User: The target is a recombinase family protein from Nocardia, possibly a single domain of it: MRRRPAAVGYLRRDVSGARQQWDEVLIRSLAQRFGYDLSKTVVFGAETEDTVGRLMNVARRLGTDAVIVPSAAHFDGDVPGELVQVCDVITVAPEYTYARRPSSPFADEVQGPRPA

The starting design is a 63-residue minibinder: ESMLDMFKRFMKELGFDNEEFARREYRMMREAFRASGMDEEEMEREMKREMRELLEEMRESQQ

Computed backbone of the complex, before any changes:
Amino acid sequence: MRRRPAAVGYLRRDVSGARQQWDEVLIRSLAQRFGYDLSKTVVFGAETEDTVGRLMNVARRLGTDAVIVPSAAHFDGDVPGELVQVCDVITVAPEYTYARRPSSPFADEVQGPRPA
Amino acid sequence: ESMLDMFKRFMKELGFDNEEFARREYRMMREAFRASGMDEEEMEREMKREMRELLEEMRESQQ
């Protein structure tokens, strides 16, 4: 039996505004439809510092395969490359997946698993 | 048509055809609106408007 991929929702309260409850519904709906096991949605306010770093820590601790977000506006319009190095990032509107990209995607050397 | 029925249709149009999940989400949404101080008439008006707008936005983003 195959384990479902893990997801964490993310939104900024100041970006969602009056639509926060709807954005949370959209995140849960996408997770259900894509077959993710959504553990929670992290909600930060305008005063939260280092939102990306804190989000990465949550994603790492929970073993997250994808972060689901209402739109790129919650990252000020640009999905952070450092987050995409850790997991997939999925936007709801427009529906799009920023596939995880390792820090050195253009290396010409051996790309396989390395001996521990 | 009841607000719950409209909400269930909304969820189905988002691709989620699970009635029990939709009922739970609807209840949570209503509780959140009540906590914000919104009366029933305003809540229904806002929910109808938001559901319509969100479906339009989702359809447009697929183009």

Which site on the target is involved?

Reply: It comprises the helical residues Gln21, Trp22, Val25, Leu26, Arg28, Ser29, Gln32 and Arg33, and the loop residues Arg19, Val92, Ala93, Pro94 and Glu95. All structures and outcomes here are computed predictions, not measurements. Each round makes one change to the binder and compares it with the best design so far.

User: The first round is Glu25Ala, in the binder's second helix. What happens?

Reply: The starting design has no reliable placement on the target, so Glu25 has no known partner. The change is predicted to weaken binding and is dropped. The variant's position is also uncertain, leaving no contacts to explain why.

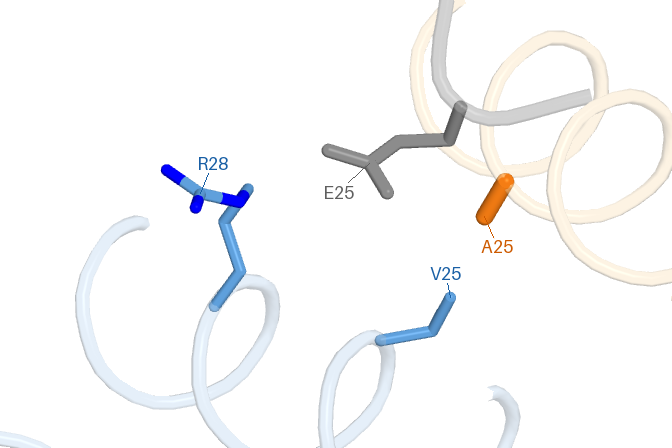
Glu25Ala beside target Val25 and Arg28, with the old side chain gray, the new one orange and target residues blue. These views use one predicted model apiece and draw its polar contacts as dashes; the discussion ignores those that don't recur across predictions.

User: What about Phe10Tyr, in the first helix, where Phe10 has no assigned contacts?

Reply: Predicted binding weakens, so Phe10 stays. Tyrosine adds a polar hydroxyl, but with neither design reliably placed, its role is unclear.

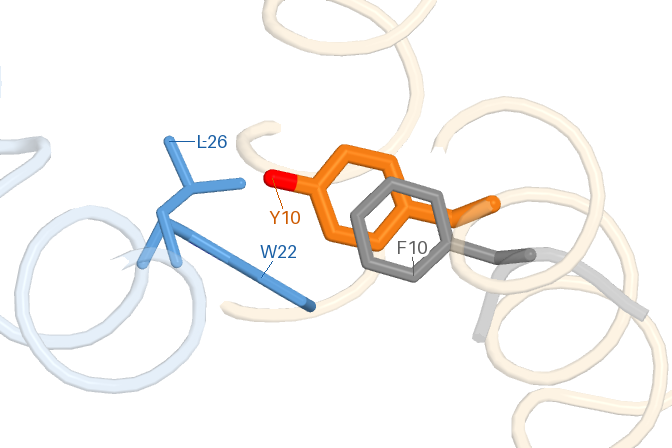
Phe10Tyr with target Trp22 and Leu26.

User: Met29 in the second helix has no established partner either. How does Met29Ile fare?

Reply: It is predicted to weaken binding and is discarded. The placement remains unresolved. Isoleucine branches close to the backbone, which might be awkward here.

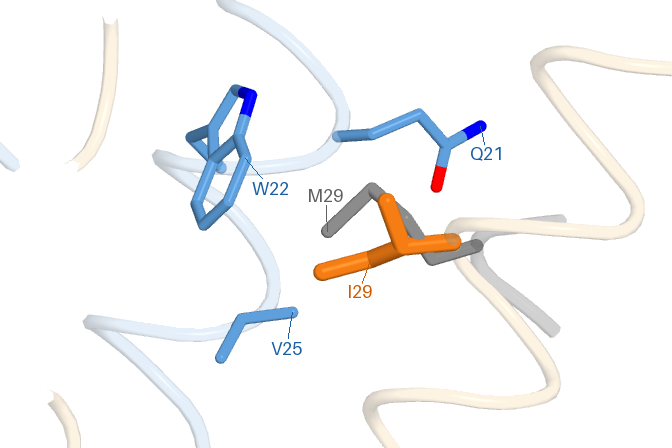
Met29Ile with target Gln21, Trp22 and Val25.

User: And Glu50Leu, at a third-helix position whose contacts are unknown?

Reply: Weaker binding is predicted, so the starting design stands. An acid becomes a hydrophobic side chain, but there is no trustworthy complex to interpret.

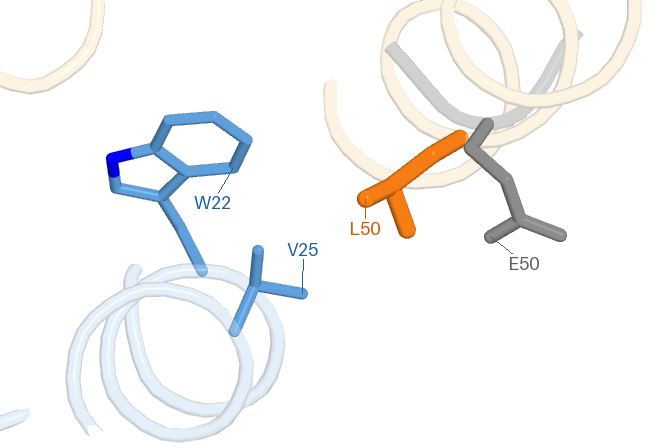
Glu50Leu with target Trp22 and Val25, the old binder overlaid on the new pose.

User: What does Met29Leu do, starting from the same unplaced methionine?

Reply: It is predicted to strengthen binding and is carried forward. The binder now takes a defined position, with Leu29 against target Gln21, Trp22 and Val25. Leucine is less flexible than methionine and branches farther out than isoleucine, so its shape probably suits this largely nonpolar patch.

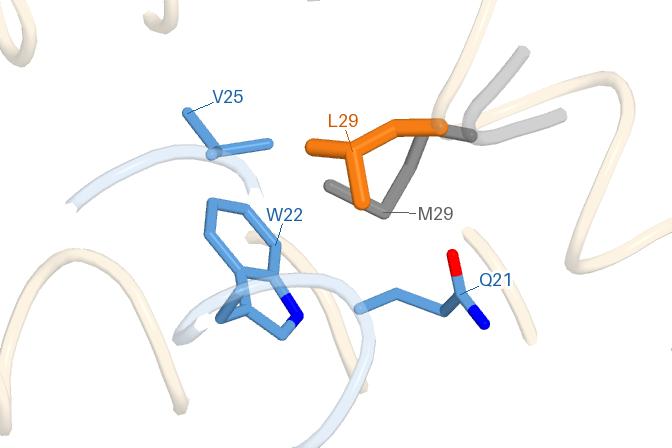
Met29Leu with target Gln21, Trp22 and Val25.

User: Binder Phe10 now rests against target Trp22. What follows from Phe10Val?

Reply: Predicted binding weakens sharply, and the change is rejected. The binder loses its defined position. Valine may be too short to reach the tryptophan, and the earlier tyrosine result tentatively suggests that a ring should also be nonpolar.

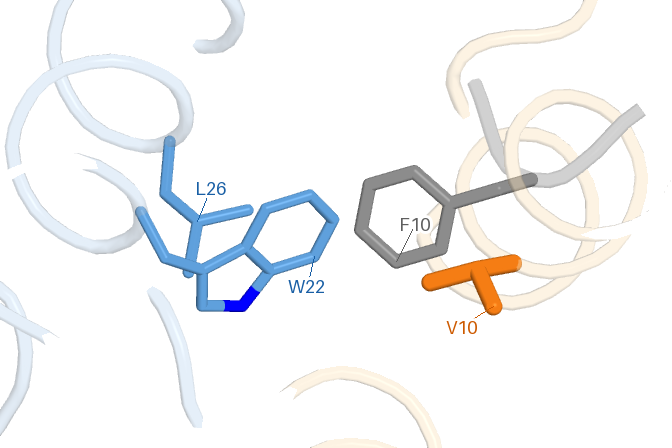
Phe10Val with target Trp22 and Leu26.

User: Leu29 touches target Gln21, Trp22 and Val25. How about Leu29Asn?

Reply: That is predicted to weaken binding greatly, so leucine remains. No dependable placement survives. Asparagine is roughly leucine's size, but its polar amide is probably costly to bury against tryptophan and valine.

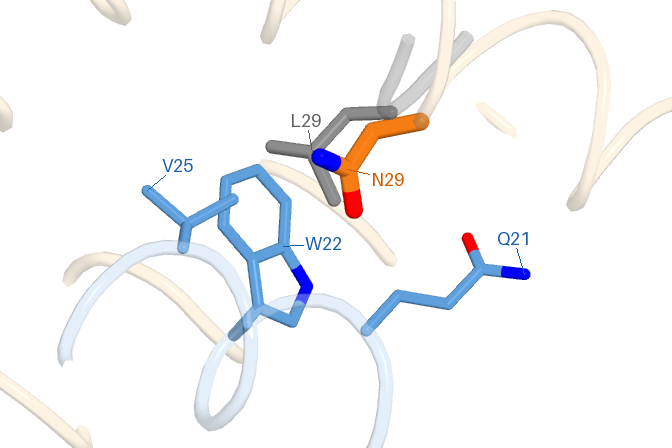
Leu29Asn with target Gln21, Trp22 and Val25.

User: And Leu29Phe, against the same patch?

Reply: A large weakening is predicted, and Leu29 is kept. The complex again becomes uncertain. Taken with methionine and isoleucine, this suggests that hydrophobicity alone is insufficient and shape matters too.

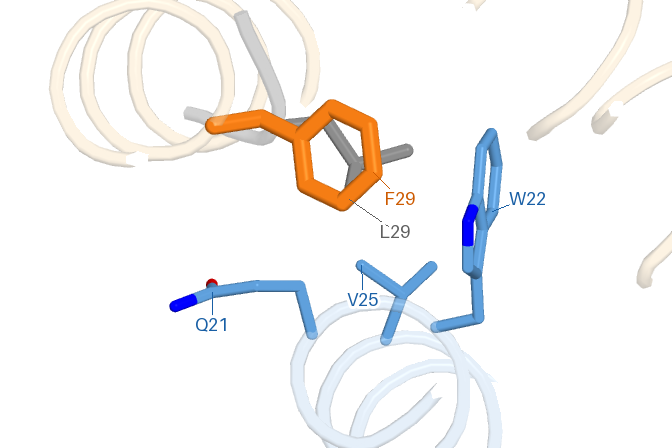
Leu29Phe with target Gln21, Trp22 and Val25.

User: Phe16, in the loop after the binder's first helix, contacts target Gln32. What does Phe16Trp do?

Reply: It is predicted to weaken binding considerably and is set aside. The binder no longer has a clear position, perhaps because the larger ring system crowds the target helix.

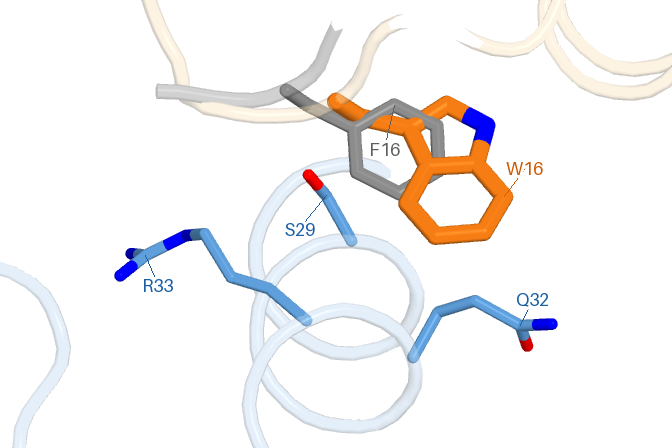
Phe16Trp with target Ser29, Gln32 and Arg33.

User: Glu57, in the third helix, forms a salt bridge with target Arg19. What about Glu57Lys?

Reply: Binding is predicted to be much weaker, so Glu57 stays. The placement becomes unreliable. Reversing the charge likely replaces attraction to the arginine with repulsion.

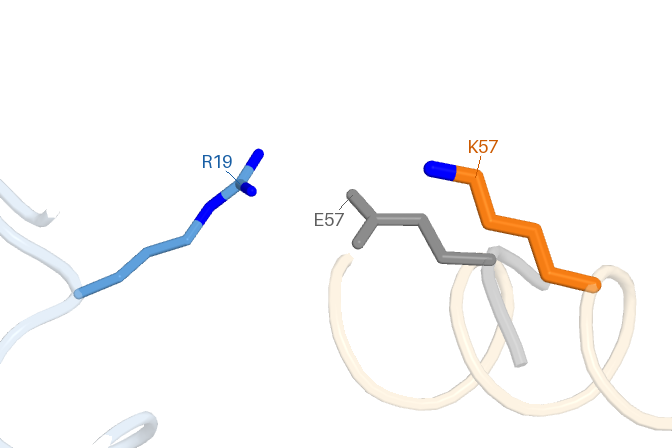
Glu57Lys with target Arg19.

User: The binder's Met28, in the second helix, only grazes the target's Arg28. How does Met28Arg fare?

Reply: This change is predicted to strengthen binding and joins Leu29 in the best design so far. The new arginine lies against the target's Arg28, bringing positive charges close together. Arginines can stack their flat ends, which may offset the repulsion, but the contacts don't fully explain the gain.

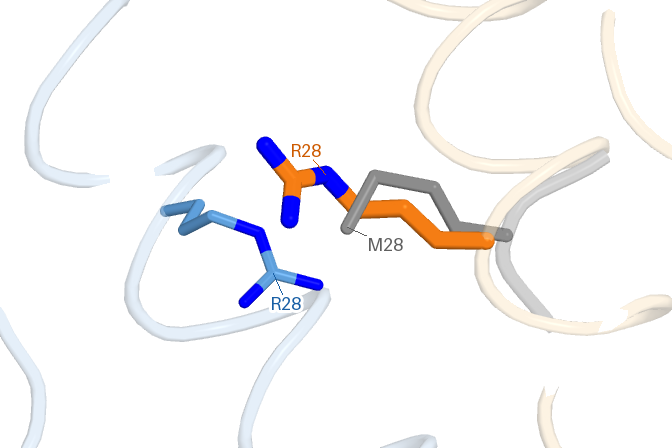
Binder Met28Arg with the target's Arg28.

User: Phe16 now touches both Gln32 and Arg33 of the target. What happens with Phe16Val?

Reply: It is predicted to strengthen binding greatly and is adopted. Val16 sits against target Ser29, and binder Leu14 gains a backbone hydrogen bond to Arg33. A smaller side chain plausibly lets the loop settle closer, which also fits the tryptophan result.

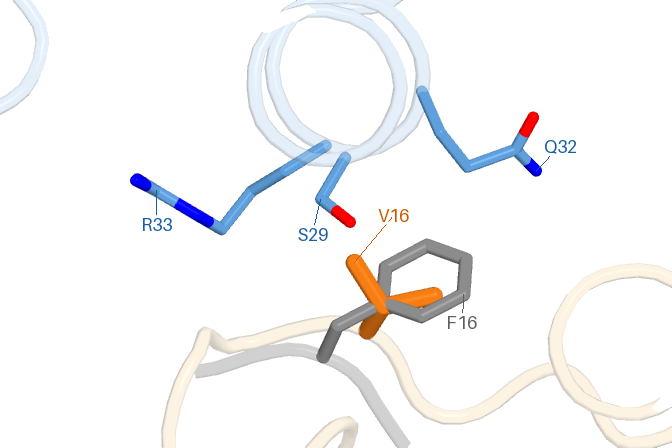
Phe16Val with target Ser29, Gln32 and Arg33.

User: Besides that hydrogen bond, Leu14 in the first helix contacts target Leu26. What about Leu14Glu?

Reply: Predicted binding weakens, so Leu14 is retained. Glutamate keeps both interactions, and Val16 gains contact with Arg33. However, the third helix loses the contacts of Leu54 with target Arg19 and Ser61 with Pro94, along with Gln62's hydrogen bond to the Glu95 backbone. A charge beside nonpolar Leu26 may shift the whole binder.

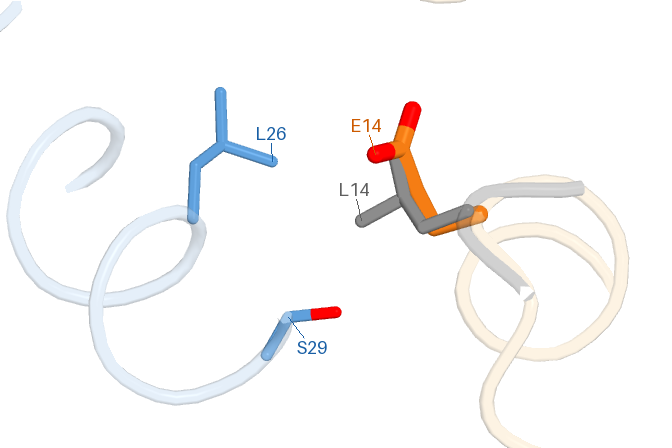
Leu14Glu with target Leu26 and Ser29.

User: Leu54, in the third helix, lies against target Arg19 and Trp22. What does Leu54Tyr do?

Reply: It is predicted to weaken binding substantially and is not kept. Tyrosine touches target Leu26 and Ala93 instead. Binder Glu53 and Glu57 lose their salt bridges to Arg19, and Gln62 its hydrogen bond to Glu95. The bulkier ring probably displaces the helix.

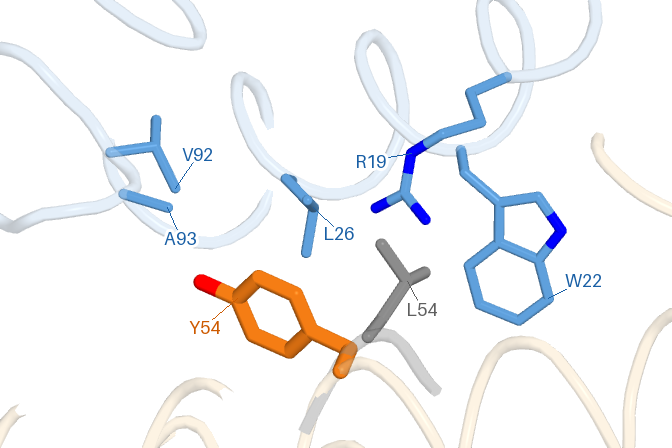
Leu54Tyr with target Arg19, Trp22, Leu26, Val92 and Ala93.

User: Phe33, in the second helix, also touches target Trp22. And Phe33Gln?

Reply: Predicted binding is essentially unchanged, and the best design so far keeps Phe33. Glutamine makes no lasting target contact, and Leu54 loses touch with Arg19. Other residues around Trp22 apparently suffice without this ring.

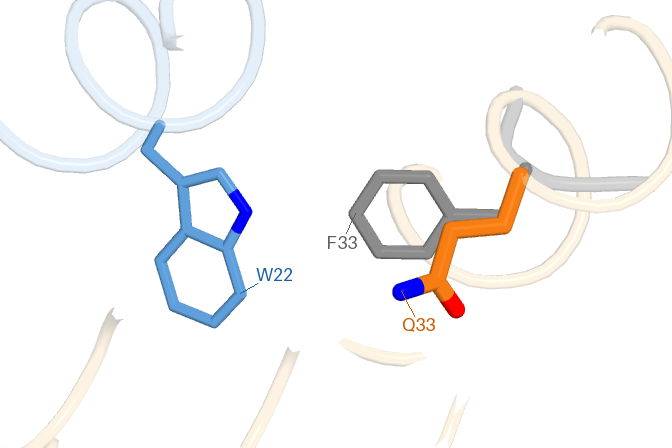
Phe33Gln with target Trp22.

User: Phe7, in the first helix, is another neighbor of target Trp22. How does Phe7Arg fare?

Reply: The prediction is for far weaker binding, so Phe7 remains. The binder cannot be placed reliably. A charge likely disrupts the hydrophobic cluster around Trp22, and possibly the binder's own core.

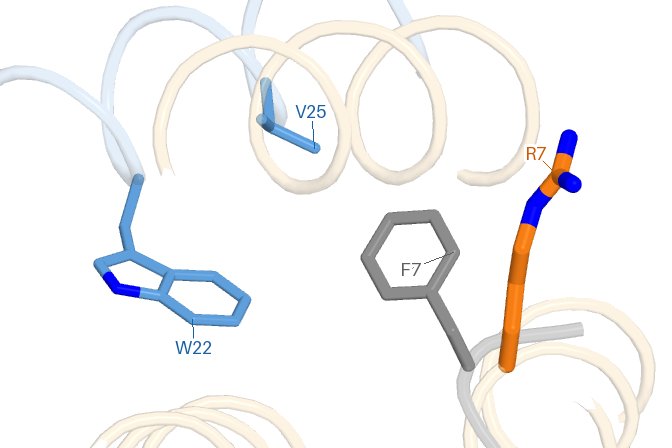
Phe7Arg with target Trp22 and Val25, the variant overlaid on the earlier design's pose.

User: Which design comes out best overall?

Reply: Phe16Val + Met28Arg + Met29Leu, which is predicted to bind far more strongly than the start and has a confidently modelled interface.

Its sequence is: ESMLDMFKRFMKELGVDNEEFARREYRRLREAFRASGMDEEEMEREMKREMRELLEEMRESQQ

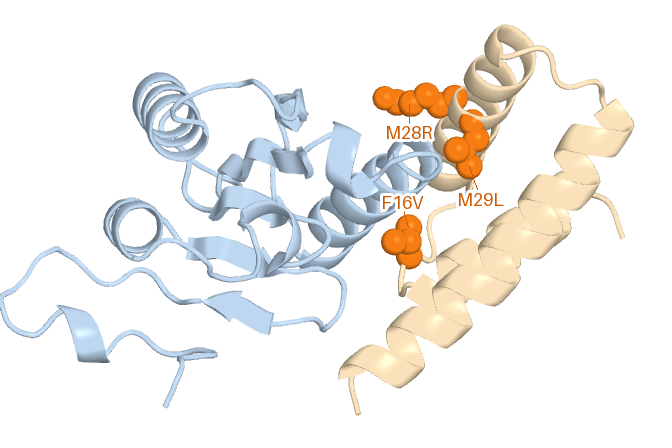
The final complex, with the target pale blue, the binder pale orange and side chains that differ from the start as orange spheres.

User: So what does this target want from a binder?

Reply: The predictions favor a closely fitted hydrophobic surface around target Trp22. Binder Phe7, Phe10, Leu29 and Leu54 appear to carry it, with Met47 and Met51 alongside, though those methionines are untested. Position 29 prefers leucine over every alternative tried, while Phe33 tolerates glutamine.

Along the same target helix, they favor nonpolar Leu14 against Leu26 and a small residue such as valine at binder position 16, with a backbone hydrogen bond from position 14 to Arg33.

Acids suit the target's Arg19 and Arg28. In the final model, binder Glu50, Glu53 and Glu57 pair with Arg19, and Glu25 with Arg28, which may explain the early losses at 25 and 50. Arginine at binder position 28 is a favored exception. At the edge, Ser61 and Gln62 meet target Pro94 and Glu95.

The predictions disfavor larger rings at binder positions 16, 29 and 54, polar or charged side chains at 7, 14 and 29, shrinking Phe10, and a positive charge at 57 facing target Arg19.